Client: An arginine sits on a loop at the binding site of my target, an Actinomycetes esterase. My minibinder has 93 residues.

Target: MASDRTHDPLHLDFELPDPDRRFAGVRLWTDAELGHYPPPVDFTREGRVWHLRLETPPIDRLEYQFVARLKDDAGEEYVLDPENERTVGGAFGDKSERVLPGYRRPHWLEHEPVAAQRHDYALETDAGPVELQVWSPEVLAADEEAPLLLAHDGPEFDELAGLTRAVGVAIAHRRLAPTRVALLRPGPRDERYAANDDYAAALATQVVPEIAAAHPTSGSPVLLGASLGGLAALHAHWRHPGTFGGLFLASASFFTPKLDPQEANFSRFAQVTDFVREVAETREDAAAVRELPPVAIVCGTAEENLANNMAMRQVLTAWRPPTWHTVRDGHCYTTWRDLLDPTLVDLLARAAP

Starting design: SEKIEELKEKIREIVENDDLDDDEKKEKILEAMKELFDEFIEEGMSEEELEEVKEEIIFFLYQVLLDEDLPEMLKKLRYKFEKYVWRKLRSRR

Co-folded model of the target and the binder:
Amino acid sequence: MASDRTHDPLHLDFELPDPDRRFAGVRLWTDAELGHYPPPVDFTREGRVWHLRLETPPIDRLEYQFVARLKDDAGEEYVLDPENERTVGGAFGDKSERVLPGYRRPHWLEHEPVAAQRHDYALETDAGPVELQVWSPEVLAADEEAPLLLAHDGPEFDELAGLTRAVGVAIAHRRLAPTRVALLRPGPRDERYAANDDYAAALATQVVPEIAAAHPTSGSPVLLGASLGGLAALHAHWRHPGTFGGLFLASASFFTPKLDPQEANFSRFAQVTDFVREVAETREDAAAVRELPPVAIVCGTAEENLANNMAMRQVLTAWRPPTWHTVRDGHCYTTWRDLLDPTLVDLLARAAP
Amino acid sequence: SEKIEELKEKIREIVENDDLDDDEKKEKILEAMKELFDEFIEEGMSEEELEEVKEEIIFFLYQVLLDEDLPEMLKKLRYKFEKYVWRKLRSRR
Repeated sequence: MASDRTHDPLHLDFELPDPDRRFAGVRLWTDAELGHYPPPVDFTREGRVWHLRLETPPIDRLEYQFVARLKDDAGEEYVLDPENERTVGGAFGDKSERVLPGYRRPHWLEHEPVAAQRHDYALETDAGPVELQVWSPEVLAADEEAPLLLAHDGPEFDELAGLTRAVGVAIAHRRLAPTRVALLRPGPRDERYAANDDYAAALATQVVPEIAAAHPTSGSPVLLGASLGGLAALHAHWRHPGTFGGLFLASASFFTPKLDPQEANFSRFAQVTDFVREVAETREDAAAVRELPPVAIVCGTAEENLANNMAMRQVLTAWRPPTWHTVRDGHCYTTWRDLLDPTLVDLLARAAP
Repeated sequence: SEKIEELKEKIREIVENDDLDDDEKKEKILEAMKELFDEFIEEGMSEEELEEVKEEIIFFLYQVLLDEDLPEMLKKLRYKFEKYVWRKLRSRR
């Protein structure tokens, strides 16, 4: 009987029924770093059911799928766990979600989005077109001056991490003055976000001023990005000091050759690692260091970027210690959702004039 | 704290000990980290305070092992220590 079985929180069990014996193999796929448990993450078939037992990793939440390899090299199927009703959206489709003891959902997700206006723009820049949407809370008149948050991967941050919802709730609860959010579409993402000088210049000298002309902006905007978009945010400051009043860097791709050899096949790995080295070697009297605004570095503890984000934290601490905040989760938008409050809200308040 | 600074020096001594192979160094470093964490548990700290202690211990581990160019040892030790802390805190419930 199921009620007589001892629940074992130190192990995770997975099953995938295969009544027609369609699969030649099944493995677990997850964004979470699973550390030292034995590779491969392959299921074992027993009769018509595939099984996997893992030692529970040190996480509070697991997003995963099963990858079922079809017989006769006919390809792979990505399937949700049929025994788990919980799902979460991701950049590449839905995933199964297991919530573990200790997980706490952000309280702002219990509140309705605030009323806001949304305005779409397609800006011509020297780095090509930049598409974006400005979210403006209804409490601001159209011509009213307000602080600005710019978000790399804007639509994804809003849809998958609830960015404008988090900002709107903070405003409604008087934890933040009314603030507009510009949701930047990435466009050719790898090209733009991998330490691209032309994009950084277009952002600082064309995109920011054009937004401010259409939506009066107080002070210098805060720039937010995750993963490669976080690298791009730091890079934009390094190339155009004084443009941004704060940086919110989530699981940023601060690759180094020593910590990240697994990324060596990324076509722009050298551009990224050269920039990260440049930051570490920047002299104290350089404008980028002297004008370093408040920085927040946030990261999941169960992701490959933890080590390179800790290394960048140490670099920046020599000049201006960043705020550091983590959750026990992997490299995904739900992790970044869970890191927005209080860290982003506090950063926006500090950056406001 | 002074206890955490003492850990940092103990880690350096272990890393610099040429009589130990890498597996022995990892084992000794991990045990030193566990022993310090356990001392804070015995002092009756809250789970929130113990999470902060864990983060500080890991931060010092990074400072030492990145300086020593030991990135694989660093990643393995961090994971093992995180797992120890996670299990230890759950066993108190």

Consultant: The binder meets that site mainly with helices 3 and 4. All structures and outcomes here are computed, not measured.

Client: I'm worried that changing the binder's glutamate 55 to tyrosine and tyrosine 79 to alanine might wreck binding. Should I be?

Consultant: Yes, predicted binding is far worse, with no reliable pose. On helix 3, Glu55 hydrogen-bonded to the target's Thr326; on helix 4, Tyr79 lay against its Leu34, Gly35 and Pro58. Alanine probably leaves a gap, though either substitution could be responsible.

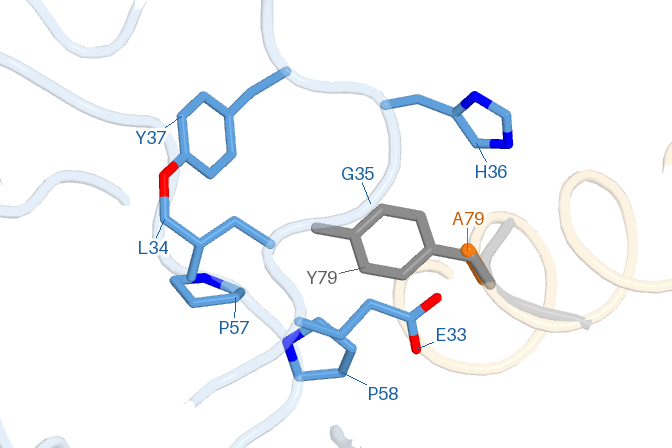
Tyrosine 79 to alanine, overlaid on the earlier pose near the target's Leu34, Gly35 and Pro58, with the old side chain gray, the new orange and target residues blue. Each close-up shows one of several predicted models, with close polar atoms joined by dashes; the description keeps to bonds found in a majority of the models.

Client: Compare glutamate 55 to methionine plus glutamate 82 to glutamine with the start. Which binds more tightly?

Consultant: The variant is predicted to, and becomes the working design. Met55 trades the hydrogen bond for packing against the target's Thr301 and Leu306. On helix 4, Glu82 only grazed the target, whereas Gln82 rests on its Pro58 and hydrogen-bonds to its Thr301 backbone. Uncharged side chains may suit this patch, but I can't divide the credit.

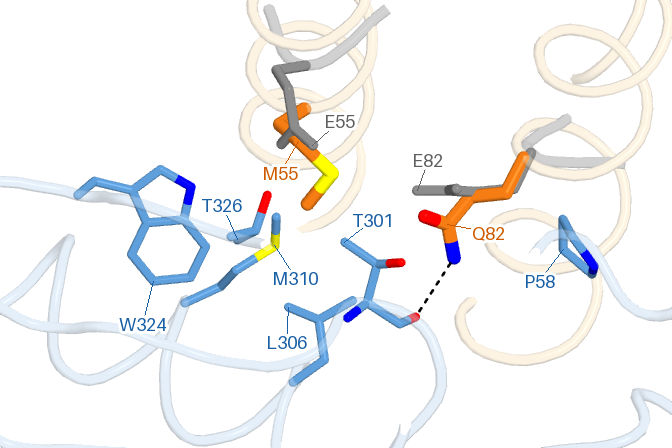
Glutamate 55 to methionine and glutamate 82 to glutamine, with the target's Pro58, Thr301 and Leu306.

Client: Does glutamine 82 to arginine with arginine 93 to asparagine lose affinity?

Consultant: Yes, the predicted loss is large, and no dependable pose emerges. Arginine may be too long for Gln82's niche, while the terminal Arg93 had touched the target's Thr6 and hydrogen-bonded to its Pro101 backbone.

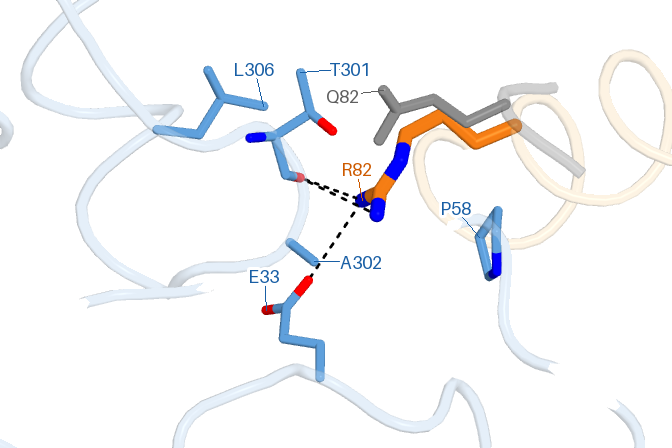
Glutamine 82 to arginine near the target's Pro58 and Thr301.

Client: For tighter binding, is glutamate 51 to aspartate with phenylalanine 59 to histidine worth synthesizing?

Consultant: No, it is predicted to bind far worse, and its placement is uncertain. On helix 3, Glu51 formed a salt bridge with the target's Arg328, and Phe59 covered its Met310, Arg313 and Gln314. Aspartate's shorter reach or histidine's polarity might explain it.

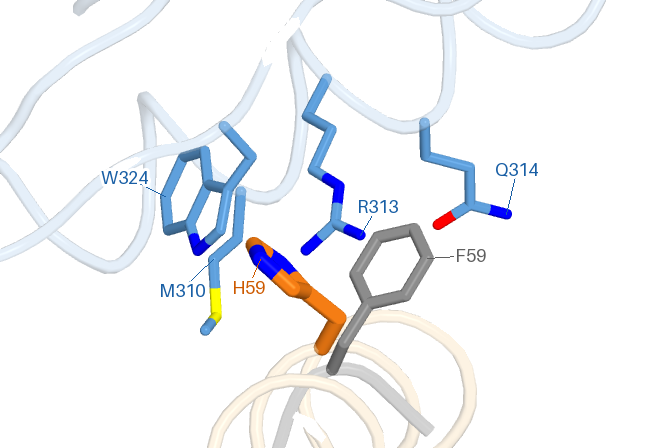
Phenylalanine 59 to histidine, overlaid on the earlier pose beside the target's Met310, Arg313 and Gln314.

Client: Should I worry about proline 71 to valine with lysine 83 to leucine?

Consultant: No, predicted binding improves, so this round gives the new working design. On helix 4, Pro71 touched the target's Lys258; Val71 also reaches its Leu259. Leu83 makes little contact and surrenders the salt bridge to the target's Glu55, which the binder's Arg87 takes over. Gln82 also gains a hydrogen bond to the target's Thr301. Either substitution could drive the gain.

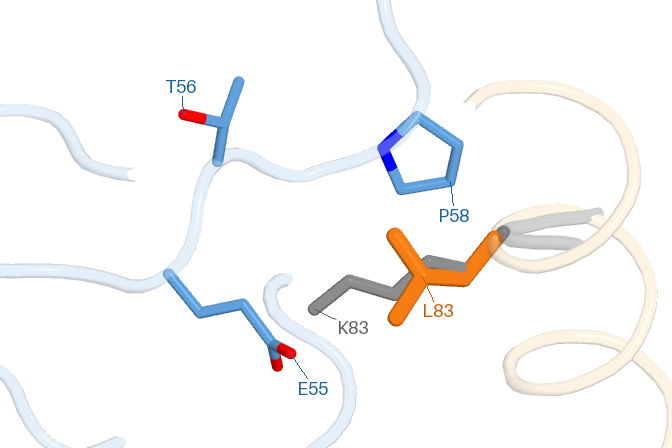
Lysine 83 to leucine beside the target's Glu55, Thr56 and Pro58.

Client: Which binds more tightly, the working design or tyrosine 62 to phenylalanine with glutamate 72 to aspartate?

Consultant: They look equivalent in the predictions, so the working design stays. Phe62, on helix 3, keeps tyrosine's contacts with the target's Ala307 and Met310 and adds Ala311, suggesting the ring matters more than the hydroxyl. Neither acid at 72 has a steady contact.

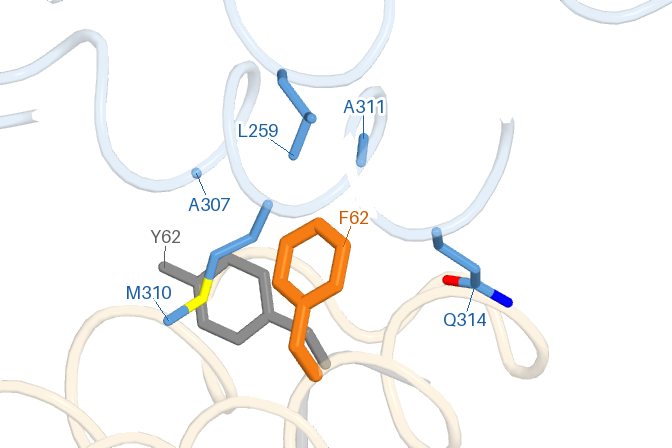
Tyrosine 62 to phenylalanine near the target's Ala307, Met310 and Ala311.

Client: Does glutamate 51 to asparagine with tryptophan 86 to phenylalanine cost affinity?

Consultant: Yes, predicted affinity falls. Asn51 hydrogen-bonds to the target's Arg328 but cannot form a salt bridge. On helix 4, Phe86 keeps the target's Pro58, exchanging its Thr56 for Ile59 and Arg328. The lost charge or the smaller ring could be the cause.

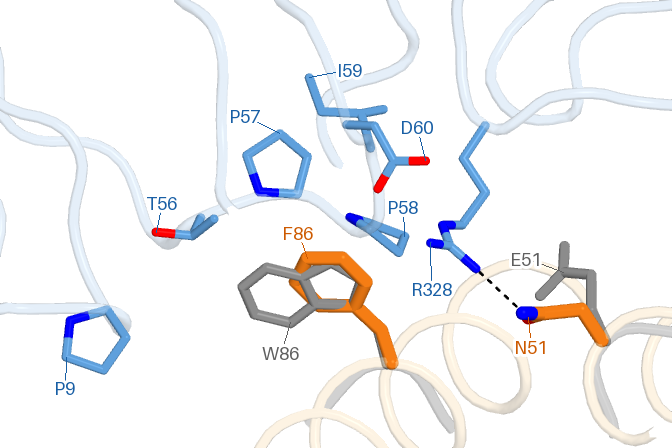
Tryptophan 86 to phenylalanine and glutamate 51 to asparagine, with the target's Pro58, Ile59 and Arg328.

Client: Is glutamate 51 to asparagine worth making alongside tyrosine 62 to phenylalanine?

Consultant: No, predicted binding is far worse. Phe62 still sits on the target's Ala307 and Met310, while Asn51 again offers Arg328 a hydrogen bond instead of a salt bridge. Since Phe62 was tolerated earlier, I suspect the missing charge.

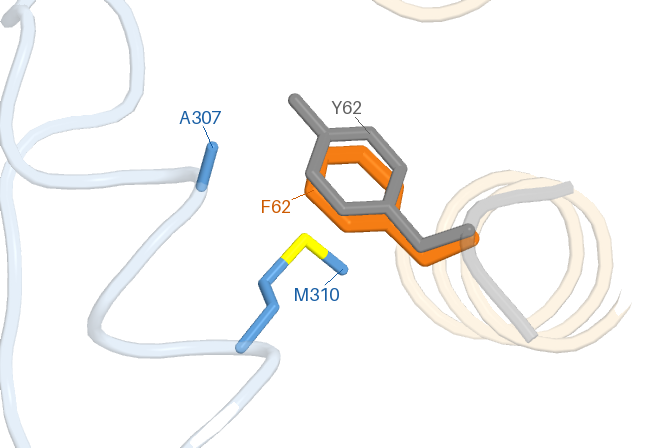
Tyrosine 62 to phenylalanine against the target's Ala307 and Met310.

Client: Might leucine 83 to glutamate with arginine 87 to histidine wreck binding?

Consultant: No, predicted binding is about the same, and neither is kept. Glu83 puts a like charge near the target's Glu55, while His87 loses the salt bridge there and only brushes its Leu10. The contacts don't explain this tolerance.

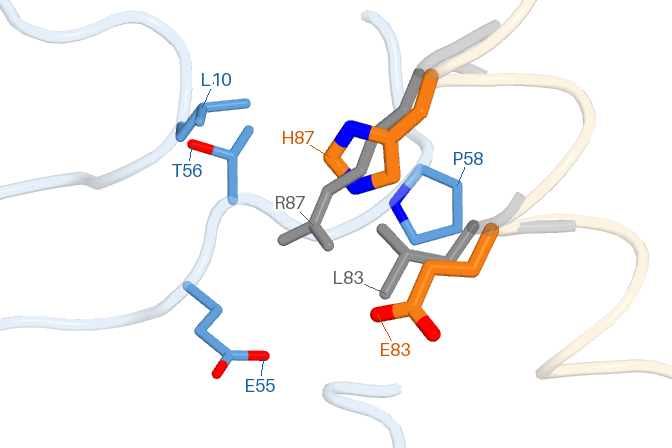
Leucine 83 to glutamate and arginine 87 to histidine, near the target's Leu10 and Glu55.

Client: How does lysine 54 to glutamine with leucine 83 to methionine compare?

Consultant: The working design is predicted to bind more tightly. Position 54, on helix 3, hardly meets the target either way. Met83 gains packing on the target's Pro57 and Pro58, but the binder's Met55 loses Thr301 and Leu306. Perhaps the gain on one helix unsettles the other.

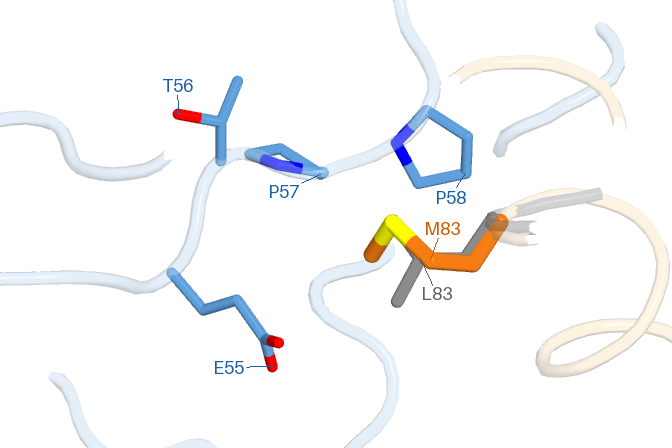
Leucine 83 to methionine beside the target's Pro57 and Pro58.

Client: Is affinity lost with glutamate 51 to arginine and glutamate 68 to valine?

Consultant: Yes, predicted affinity drops sharply. Arg51 faces the target's Arg328 with a like charge, probably replacing attraction with repulsion. Loop position 68 has no steady contact before or after.

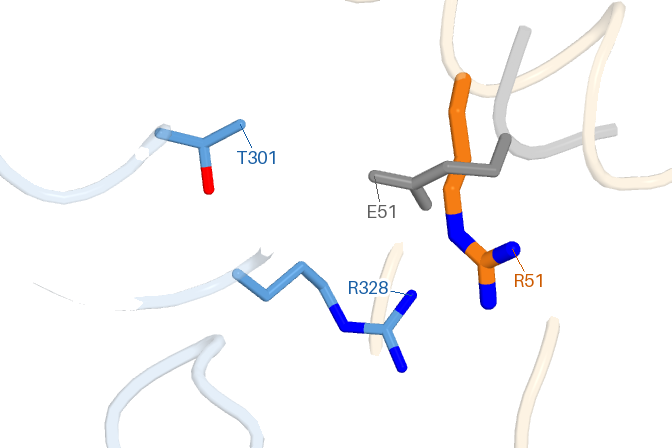
Glutamate 51 to arginine near the target's Thr301 and Arg328.

Client: Is methionine 55 to leucine with arginine 90 to isoleucine worth synthesizing?

Consultant: Probably not; predicted binding is essentially unchanged. Leu55 keeps the target's Leu306 and swaps Thr301 for Trp324, so either aliphatic side chain seems to fit. On helix 4, Ile90 only skims the target's Pro101, where arginine had rested.

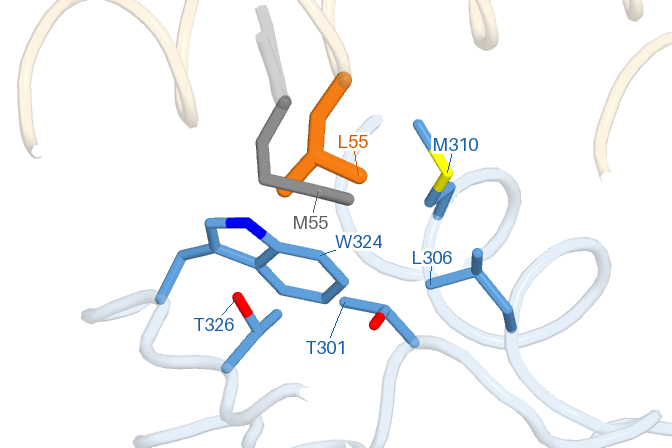
Methionine 55 to leucine among the target's Thr301, Leu306 and Trp324.

Client: Should glutamate 51 to methionine with glutamate 68 to tyrosine worry me?

Consultant: Yes, binding is predicted to be much worse. Met51 scarcely reaches the target's Arg328, and Tyr68 finds no lasting partner. The missing salt bridge is again the likely cause.

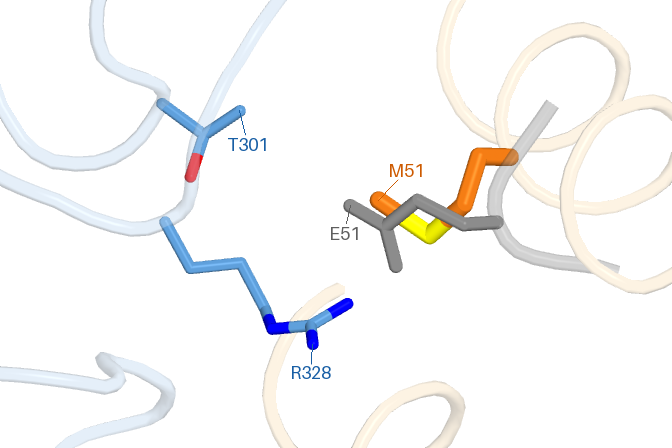
Glutamate 51 to methionine near the target's Thr301 and Arg328.

Client: Which binds more tightly, glutamate 56 to arginine with arginine 87 to methionine, or the working design?

Consultant: The predictions favor the working design. On helix 3, Arg56 loses glutamate's salt bridge to the target's Arg313. Met87 keeps the target's Leu10 but loses its Glu55. That latter bridge seemed dispensable with His87, so I suspect position 56 more.

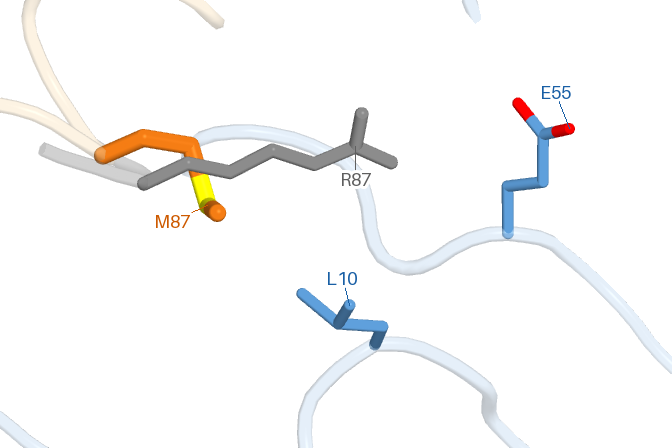
Arginine 87 to methionine near the target's Leu10 and Glu55.

Client: Which design is best overall?

Consultant: The one from round five, carrying Met55, Val71, Gln82 and Leu83. It is predicted to bind far better than the start, with a confidently modelled interface.

Final design: SEKIEELKEKIREIVENDDLDDDEKKEKILEAMKELFDEFIEEGMSEEELEEVKMEIIFFLYQVLLDEDLVEMLKKLRYKFQLYVWRKLRSRR

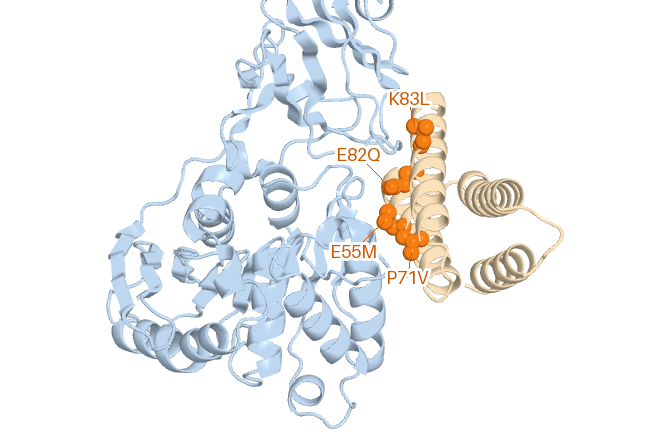
The final complex, with the target pale blue, the binder pale orange and side chains that differ from the start as orange spheres.

Client: So what does this target want?

Consultant: The predictions most consistently favor glutamate at binder position 51, facing the target's Arg328. Helix 3 also appears to want methionine or leucine at 55, an acid at 56 for the target's Arg313, and aromatic rings at 59 and 62 over its Met310. On helix 4, they favor keeping Tyr79, Gln82 and Trp86 around the target's Pro58, with Val71 near its Leu259. Binder positions 72, 87 and 90 look more forgiving.

Avoid neutral or positive residues at 51, and be wary of arginine at 56 or 82 and of shrinking the rings at 59, 79 or 86. Every substitution came paired with another, so these individual preferences remain inferences.